Side-chain replacements in an antibody Fv against shikimate kinase

An arginine on a helix of shikimate kinase, from Pseudomonadota, was the hub of this site, contacted by both chains of the starting antibody Fv. Nothing here rests on experimental affinity data: structures and outcomes alike are predictions.

Target: MTETDQTPDTAPEAAPEVAPIVSDDLAPLRAKTIVLVGLMGVGKSSVGRRLANVLGLPFRDADNEVEAAAGRSISEIFAELGEPAFRDGERRVIARLLDEPPHVLATGGGAFVNAETRALINEKAVSVWLKADVELLARRVSRKDNRPLVRGKDPVKVLTELAEARYPAYAEAQVHVETGDTPHMVAVEAILTALRQAHA

Starting Fv: VH: EVQLVESGGGLVKPGGSLKLSCAASGFTFSRYHMSWVRQTPEKRLELVAHINAKGDETYYPDTVKGRFTISRDNAKNTLYLQMSSLKSEDTAMYYCTRDLGFWYIMLYWGQGTTLTVSS VL: DIVMTQSHKFMSTSVGDRVSITCKASQDVTFFVAWYQQRPGQSPKLLIYSASIRATGVPDRFTGSGSGTDFTFTISSVQAEDLAVYYCQQDLKLPPTFGGGTKLEIK

A model of the two together, with the target as the first chain:
């Protein structure tokens, strides 16, 4: 739990319908886009939406933005254009989002693996790696009977292979946050704490 | 095989109007953003209109805005460019293009149709 | 509008030579640059997008590089069929804009 500090920046415009200052601890954290990276199942979208709400920022999802721009699903993009074209589109969407006003951005698990995308995110935003234990992620995936990715496969083996391939890239994120089998707000508070430390 | 075939070009007097058509085949037309790109006699390239897959969002550069209208009929796999208040500087080869995915990058081009605006 | 400048309108080369064509953007366009080839009597053809990615079916001798404002298109070993005009294009900001073209002539 972070505590609010008193600040003279309590609302440059005291409009009754807008609460521009939640606390003076949070104001500096709204200055740059915050990008969440990490493996599937770690809760990037769930945690990201809650973080955005706490900060008073919009929430954006890069995969949804790619699909909206393309007018088709990611599966259709892969089938019709191939993975290189999808990765180029993902990189382009992220580059344009990074030029927009600050927001919380959730990315697909493969986005930060691309060196050019990673460099651009780290240049223009604050990157946050949401890391969870592979066994925890495997349990989360196993609890959901409708997960086709792990159907007929060992989820621990799949997630371990993904972690081995991707963690070196995720480790280049500016901020690292470990998550556990806890409510999403615990992860949000951990992110806020880490962001304050990185900002200072 | 992706094919784009433009038609409707010709000679028009200044102030006149003309409608170009582009027949598309070899792909699911309704899923792709489309553009019209012109090439002047000096060989300069310019995007003159863009339309999204659904047909409900368009873009025009200032040089043609208010005079040109892009449209599409997804049931007929056809792209259109309605041009009015034509000027001599509109003289060009007009290409129908299909964008690379959802970007302003022209992956497939037709053979073009020529518009000449002359008195 | 972002102006894309190709400083050389004409370049002369021989089969087998390495040739590079440059393009300068008036503003930072990050990697949002494409290169097109237009052979005599043909429509433009996309060769390179996102500064360095070859379009499907484009030979390895065609490469692109650069970021920001300075971009280069290179043919590592020119072939006779590479006689064409080459255009750069940015697509970061609307309107997307093209360079004036560089005509490659084969001796």
């Amino acid at each position: 739990m972070t505590e609010t500090d008193q600040t003279p920046d309590t609302a440059p415009e005291a409009a009754p319908e807008v609460a521009p200052i939640v606390s003076d601890d949070l104001a500096p954290l709204r200055a740059k886009t915050i990008v969440l990276v990490g493996l599937m199942g770690v809760g990037k979208s769930s945690v990201g939406r809650r973080l955005a709400n706490v900060l008073g920022l919009p929430f954006r999802d890069a995969d949804n933005e790619v699909e909206a721009a393309a007018g088709r699903s990611i599966s259709e993009i892969f089938a019709e254009l191939g993975e290189p074209a999808f990765r180029d589109g993902e990189r382009r969407v992220i580059a344009r989002l990074l030029d927009e006003p600050p927001h919380v951005l959730a990315t697909g698990g493969g986005a930060f693996v691309n060196a050019e995308t990673r460099a651009l995110i780290n240049e223009k935003a604050v990157s946050v790696w949401l890391k969870a234990d592979v066994e925890l992620l495997a349990r989360r995936v196993s609890r959901k009977d409708n997960r086709p990715l792990v159907r007929g496969k060992d989820p621990v083996k799949v997630l371990t292979e993904l972690a081995e391939a991707r963690y070196p890239a995720y480790a280049e994120a500016q901020v690292h946050v470990e998550t556990g089998d806890t409510p999403h707000m615990v992860a949000v508070e951990a992110i806020l704490t880490a962001l304050r430390q990185a900002h200072a | 095989e992706v094919q784009l075939v433009e038609s409707g070009g010709g000679l028009v007097k200044p102030g006149g109007s003309l409608k170009l058509s582009c027949a598309a085949s070899g792909f699911t037309f309704s899923r792709y953003h489309m553009s019209w790109v012109r090439q002047t006699p000096e060989k300069r390239l310019e995007l003159v209109a863009h339309i999204n897959a659904k047909g409900d969002e368009t873009y025009y550069p200032d040089t043609v805005k208010g005079r040109f209208t892009i449209s599409r009929d997804n049931a007929k796999n056809t792209l259109y460019l309605q041009m009015s208040s034509l000027k001599s500087e509109d003289t060009a080869m007009y290409y129908c293009t299909r964008d690379l995915g959802f970007w302003y990058i022209m992956l497939y081009w037709g053979q073009g149709t020529t518009l000449t605006v002359s008195s | 509008d972002i102006v894309m400048t190709q400083s050389h309108k004409f370049m002369s080369t021989s089969v087998g030579d390495r040739v590079s064509i440059t393009c300068k953007a008036s503003q930072d366009v990050t990697f949002f640059v494409a290169w097109y080839q237009q052979r005599p009597g043909q429509s433009p053809k996309l060769l390179i997008y996102s500064a360095s990615i070859r379009a499907t079916g484009v030979p390895d001798r065609f490469t692109g590089s650069g970021s920001g404002t300075d971009f280069t298109f290179t043919i590592s070993s020119v072939q006779a069929e590479d006689l064409a005009v080459y255009y750069c294009q940015q697509d970061l900001k609307l309107p997307p804009t093209f360079g004036g073209g560089t005509k490659l002539e084969i001796k």

Numbering runs sequentially along each chain. H: and L: mark the heavy and light chains, and unprefixed residues belong to the target. That arginine, R92, shared its helix with D88, R91, A95, R96 and D99. Nearby lay a small-residue patch at A69 and A70, then loop residues G71 and R72. Each variant was made from the best design so far, the incumbent.

The first variant was H:F102V + L:F31E + L:S50W. In CDR-H3, H:F102 lay against V66, A69, A70, I77 and G89. L:F31 in CDR-L1 covered R91, R92 and A95, and L:S50 in CDR-L2 hydrogen-bonded to D88 and R92. With these replacements, the complex was predicted to form far less readily. No reliable binding mode emerged, leaving the blame unassigned.

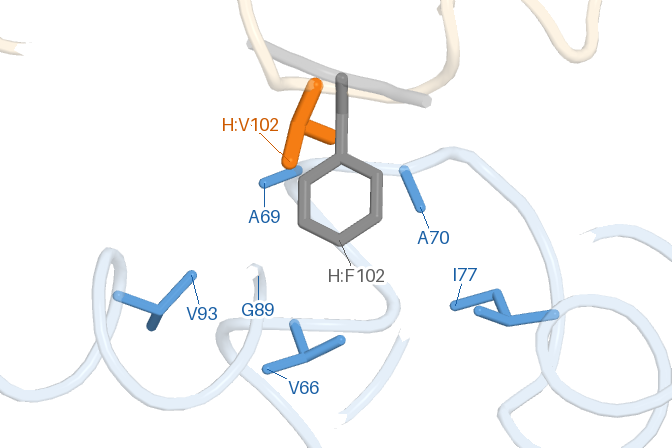
H:F102V beside V66, A69, A70, I77 and G89, with the old side chain gray, the new one orange and target residues blue. Each close-up shows one of several predicted models, with close polar atoms joined by dashes; some don't hold up in repeat predictions, and the text doesn't count them.

In H:R31W + L:Y49W + L:S50F, the CDR-H1 arginine had made a backbone hydrogen bond to R72 and a salt bridge with E76. Framework residue L:Y49 had rested on D88, beside the L:S50 hydrogen bonds. Predicted affinity declined sharply from the incumbent. The Fv could not be placed confidently; trading polar side chains for bulky rings may have suited these charged partners poorly.

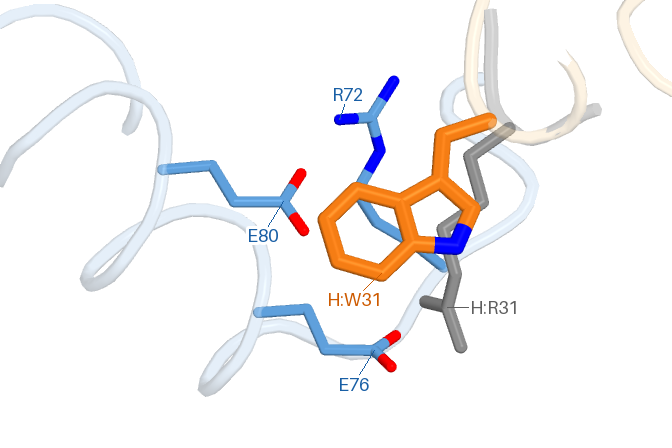
H:R31W laid onto the earlier pose, near R72, E76 and E80.

H:F102W + L:F31Y + L:F32L changed three phenylalanines: H:F102 on its nonpolar patch, L:F31 over R91, R92 and A95, and L:F32 against R92, A95 and R96. The short version: likely much worse binding. The model offered no trustworthy arrangement, so the replacements could not be judged separately.

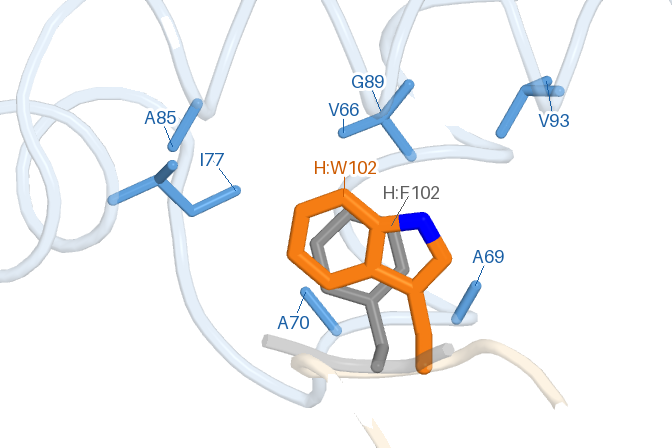
H:F102W among V66, A69, A70, I77, A85 and G89.

L:Y49A removed the framework ring that leaned on D88. The complex was expected to form less readily. Alanine kept no lasting hold on the target, presumably being too short to reach it.

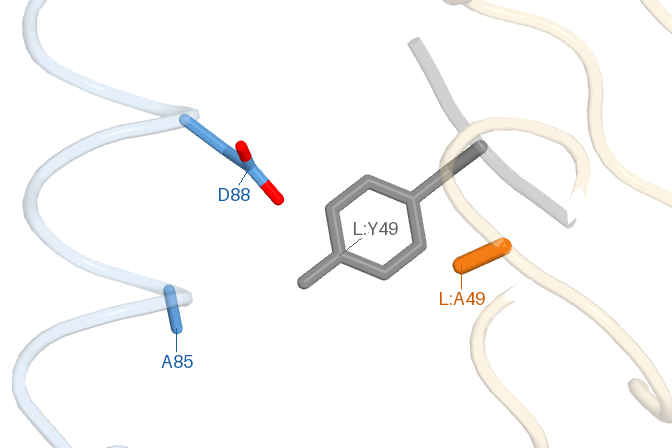
L:Y49A near A85 and D88.

H:R31H + L:F32Q + L:D91Q altered the arginine paired with E76, the ring against R92, A95 and R96, and a CDR-L3 aspartate. L:D91 had formed salt bridges with R92 and R96, plus a backbone hydrogen bond to R96. Computed affinity fell far below the incumbent's. No dependable pose remained, plausibly because complementary charges were removed from both chains.

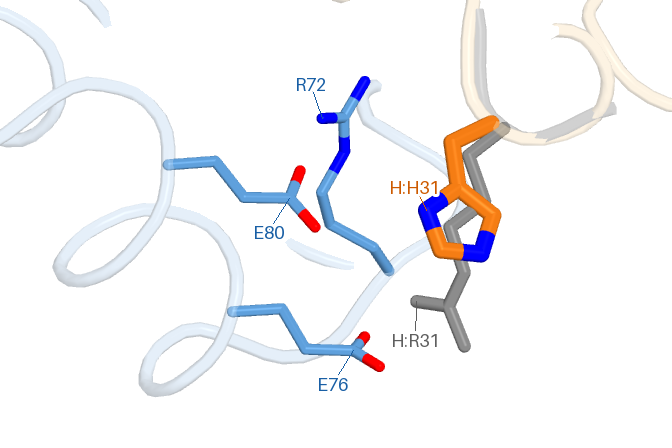
H:R31H overlaid on the earlier pose, with R72, E76 and E80.

L:L92F replaced a CDR-L3 leucine that only grazed R96. In short, binding was likely better. The phenylalanine packed against R96 and D99, and its broad face probably covered the arginine more fully. This variant became the incumbent.

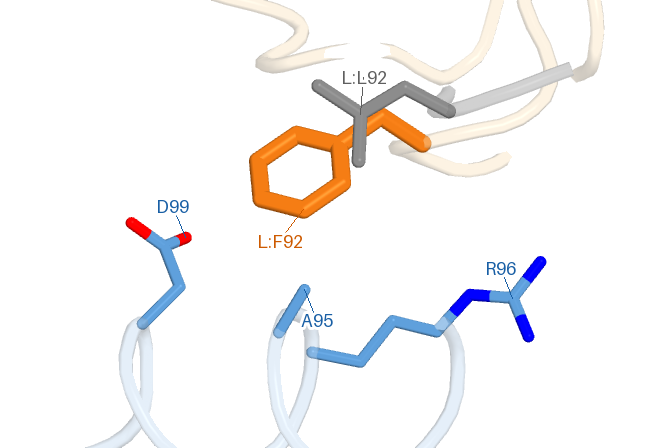
L:L92F beside A95, R96 and D99.

H:M106F + L:T30S + L:F32L combined two positions lacking persistent target contact with the ring on R92, A95 and R96. The complex was predicted to form more readily, and all three were carried forward. H:F106 still made no stable contact, L:S30 brushed A95 and L120, and L:L32 kept R92 and R96. Meanwhile, H:W103 gained packing on A68 and hydrogen bonds to the A69 backbone. That rearrangement may explain the gain, though no single replacement can claim it. L:F32L, tried earlier in different company, was evidently tolerable here.

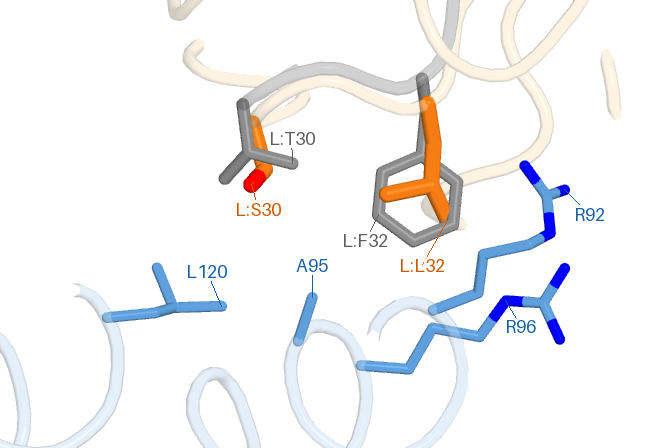
L:F32L and L:T30S with R92, A95, R96 and L120.

Next came H:Y32Q + H:H33F + L:D91G. In CDR-H1, H:Y32 lay on R72, while H:H33 touched A69 and A70 and hydrogen-bonded to the A69 backbone. L:D91 paired with R92 and R96. Modelled affinity dropped steeply. The glutamine scarcely reached R72, the phenylalanine packed on A69, A70 and G71 without the hydrogen bond, and the glycine kept only the backbone bond to R96. H:W103 also lost its recently gained contacts. Packing seemingly could not make up for the missing polar interactions.

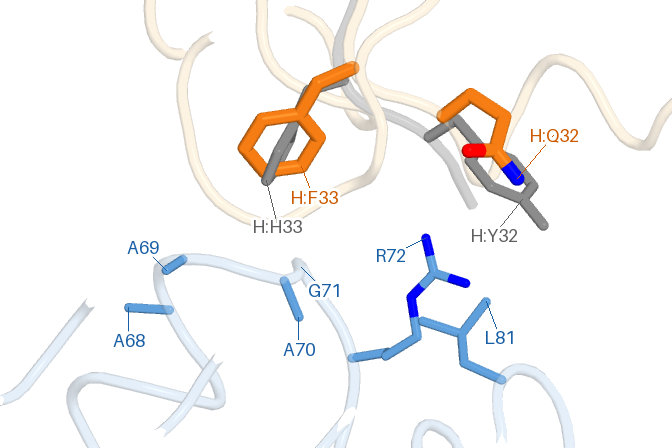
H:H33F and H:Y32Q near A68, A69, A70, G71 and R72.

H:H33W changed only the histidine that touched A70 and bonded to A69. The verdict: likely worse binding. Tryptophan preserved the hydrogen bond and packing at A69 but lost A70, and H:W103 lost its A68 packing and A69 hydrogen bonds. As with phenylalanine, a larger ring may have crowded the neighboring CDR-H3.

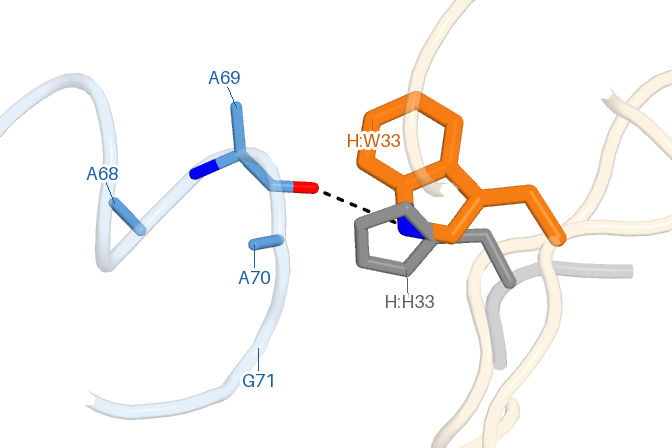
H:H33W beside A68, A69, A70 and G71.

In H:L107Q + L:S30V + L:L32I, the heavy-chain leucine had no consistent target contact, the serine skimmed A95 and L120, and the light-chain leucine met R92 and R96. The complex was expected to form about as readily, so the incumbent stayed. The glutamine made no steady contact either, valine packed on L120, and isoleucine retained only R92. A gain and a loss may have cancelled.

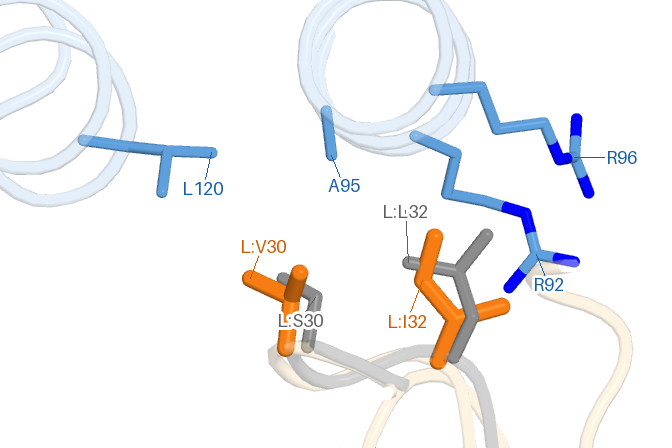
L:L32I and L:S30V with R92, A95, R96 and L120.

H:Y32E + L:D91N + L:K93R involved the tyrosine on R72, the aspartate bridging R92 and R96, and a CDR-L3 lysine salt-bridged to D99. Predicted affinity showed a large decline. The Fv found no convincing placement. Asparagine resembles aspartate without its charge, making that loss a suspect, although the other replacements could have contributed.

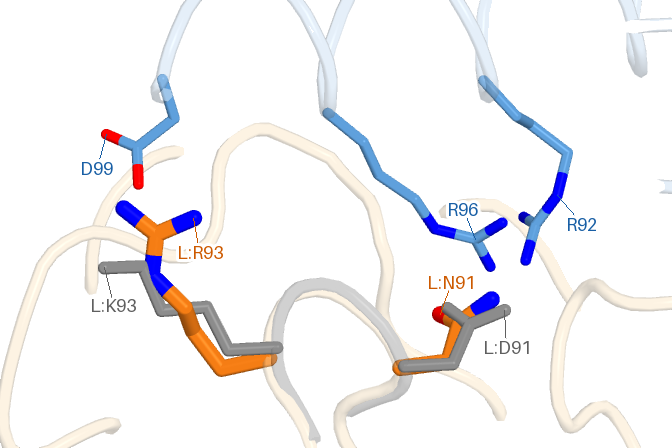
L:D91N and L:K93R laid onto the earlier pose, near R92, R96 and D99.

L:Y49H replaced a tyrosine that by now made only glancing contact with D88. Briefly put, binding was likely worse. Histidine touched D88 just as lightly, but L:I53 lost its packing there and H:W103 lost a hydrogen bond to A69. Together with the alanine result, this suggested that tyrosine helped support the surrounding contacts.

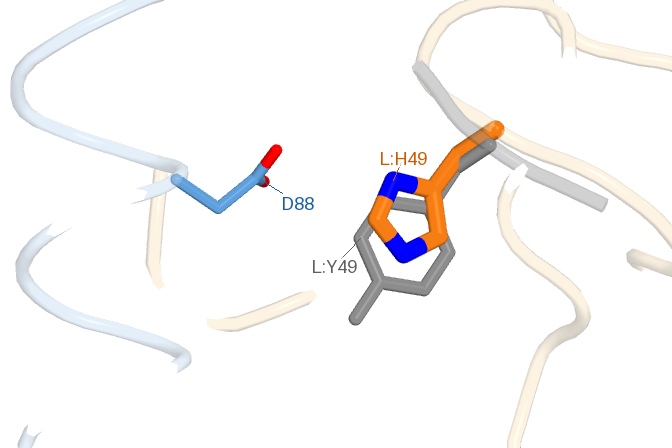
L:Y49H next to D88.

L:F31L swapped out the ring spanning R91, R92 and A95. The complex was predicted to form far less readily. This replacement alone left no credible pose, so hydrophobicity was apparently not enough. A flat, nonpolar ring probably fitted the arginine side chains best, consistent with the earlier glutamate and tyrosine variants, though those carried other changes.

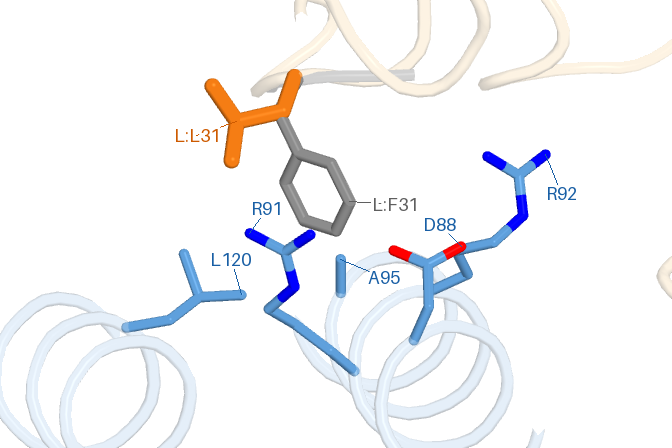
L:F31L overlaid on the earlier pose, with D88, R91, R92, A95 and L120.

In H:R31S + H:F102L + L:S30P, the arginine had bonded to R72 and bridged both E76 and E80, the phenylalanine had covered its nonpolar patch, and the serine had lightly touched A95 and L120. Computed affinity fell well below the incumbent's. H:S31 merely brushed A70 and G71, H:L102 kept only A70 and G89, and L:P30 had no lasting contact. H:W103 exchanged its A68 packing and A69 hydrogen bonds for R92, and L:Y49 settled onto D88. The lost salt bridges and thinner packing probably outweighed those additions.

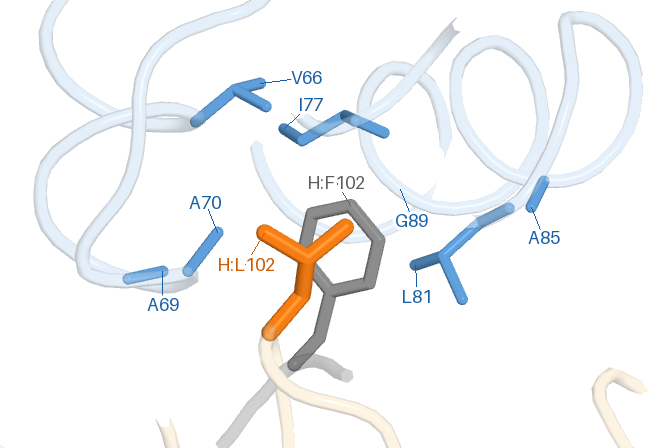
H:F102L among V66, A69, A70, I77 and G89.

H:A53G + H:W103Y + L:L94Q changed a CDR-H2 alanine that grazed G71, the tryptophan packed on A68 and A69 and bonded to the A69 backbone, and a leucine without steady target contact. The short answer: likely better binding, and all three were kept. Tyrosine retained the A69 packing and backbone-to-backbone bond, but not A68 or the additional hydrogen bond. Neither H:G53 nor L:Q94 held the target, while H:R31 gained packing on E76. These contacts did not clearly explain the improvement.

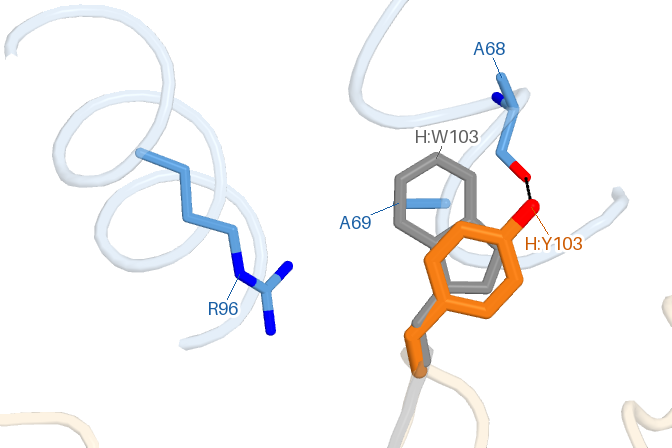
H:W103Y near A68, A69 and R96.

That variant was the best overall, predicted to bind far better than the start, with a confidently modelled interface. It carried H:A53G + H:W103Y + H:M106F + L:T30S + L:F32L + L:L92F + L:L94Q.

Final Fv: VH: EVQLVESGGGLVKPGGSLKLSCAASGFTFSRYHMSWVRQTPEKRLELVAHINGKGDETYYPDTVKGRFTISRDNAKNTLYLQMSSLKSEDTAMYYCTRDLGFYYIFLYWGQGTTLTVSS VL: DIVMTQSHKFMSTSVGDRVSITCKASQDVSFLVAWYQQRPGQSPKLLIYSASIRATGVPDRFTGSGSGTDFTFTISSVQAEDLAVYYCQQDFKQPPTFGGGTKLEIK

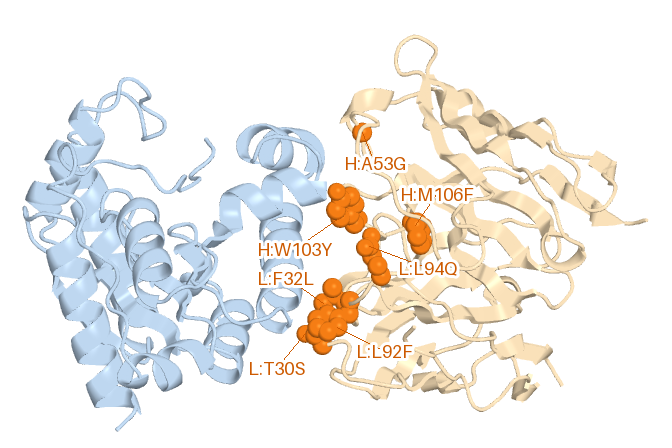
The whole final complex, with the target pale blue, the binder pale orange and side chains differing from the start as orange spheres.

For this target, the predictions favor covering the arginine-rich helix with nonpolar side chains while pairing its charges. The clearest evidence, from single replacements, supports phenylalanine at L:31 over R91, R92 and A95, phenylalanine at L:92 against R96 and D99, tyrosine at L:49 near D88, and a compact hydrogen-bonding histidine at H:33 beside A69.

Combined replacements gave less direct support for an acidic L:D91 between R92 and R96, a basic H:R31 facing E76 and E80, a small polar L:S50 at D88 and R92, H:Y32 on R72, and H:F102 on the patch around A70 and I77. The best model also paired L:K93 with D99 and L:D28 with K124, and bonded the H:Y103 backbone to A69. L:30, L:32 and H:103 allowed some variation. The predictions argue against neutralizing the salt bridges, adding bulk at H:33 or L:50, shrinking L:49, or substituting leucine for the rings at L:31 and H:102.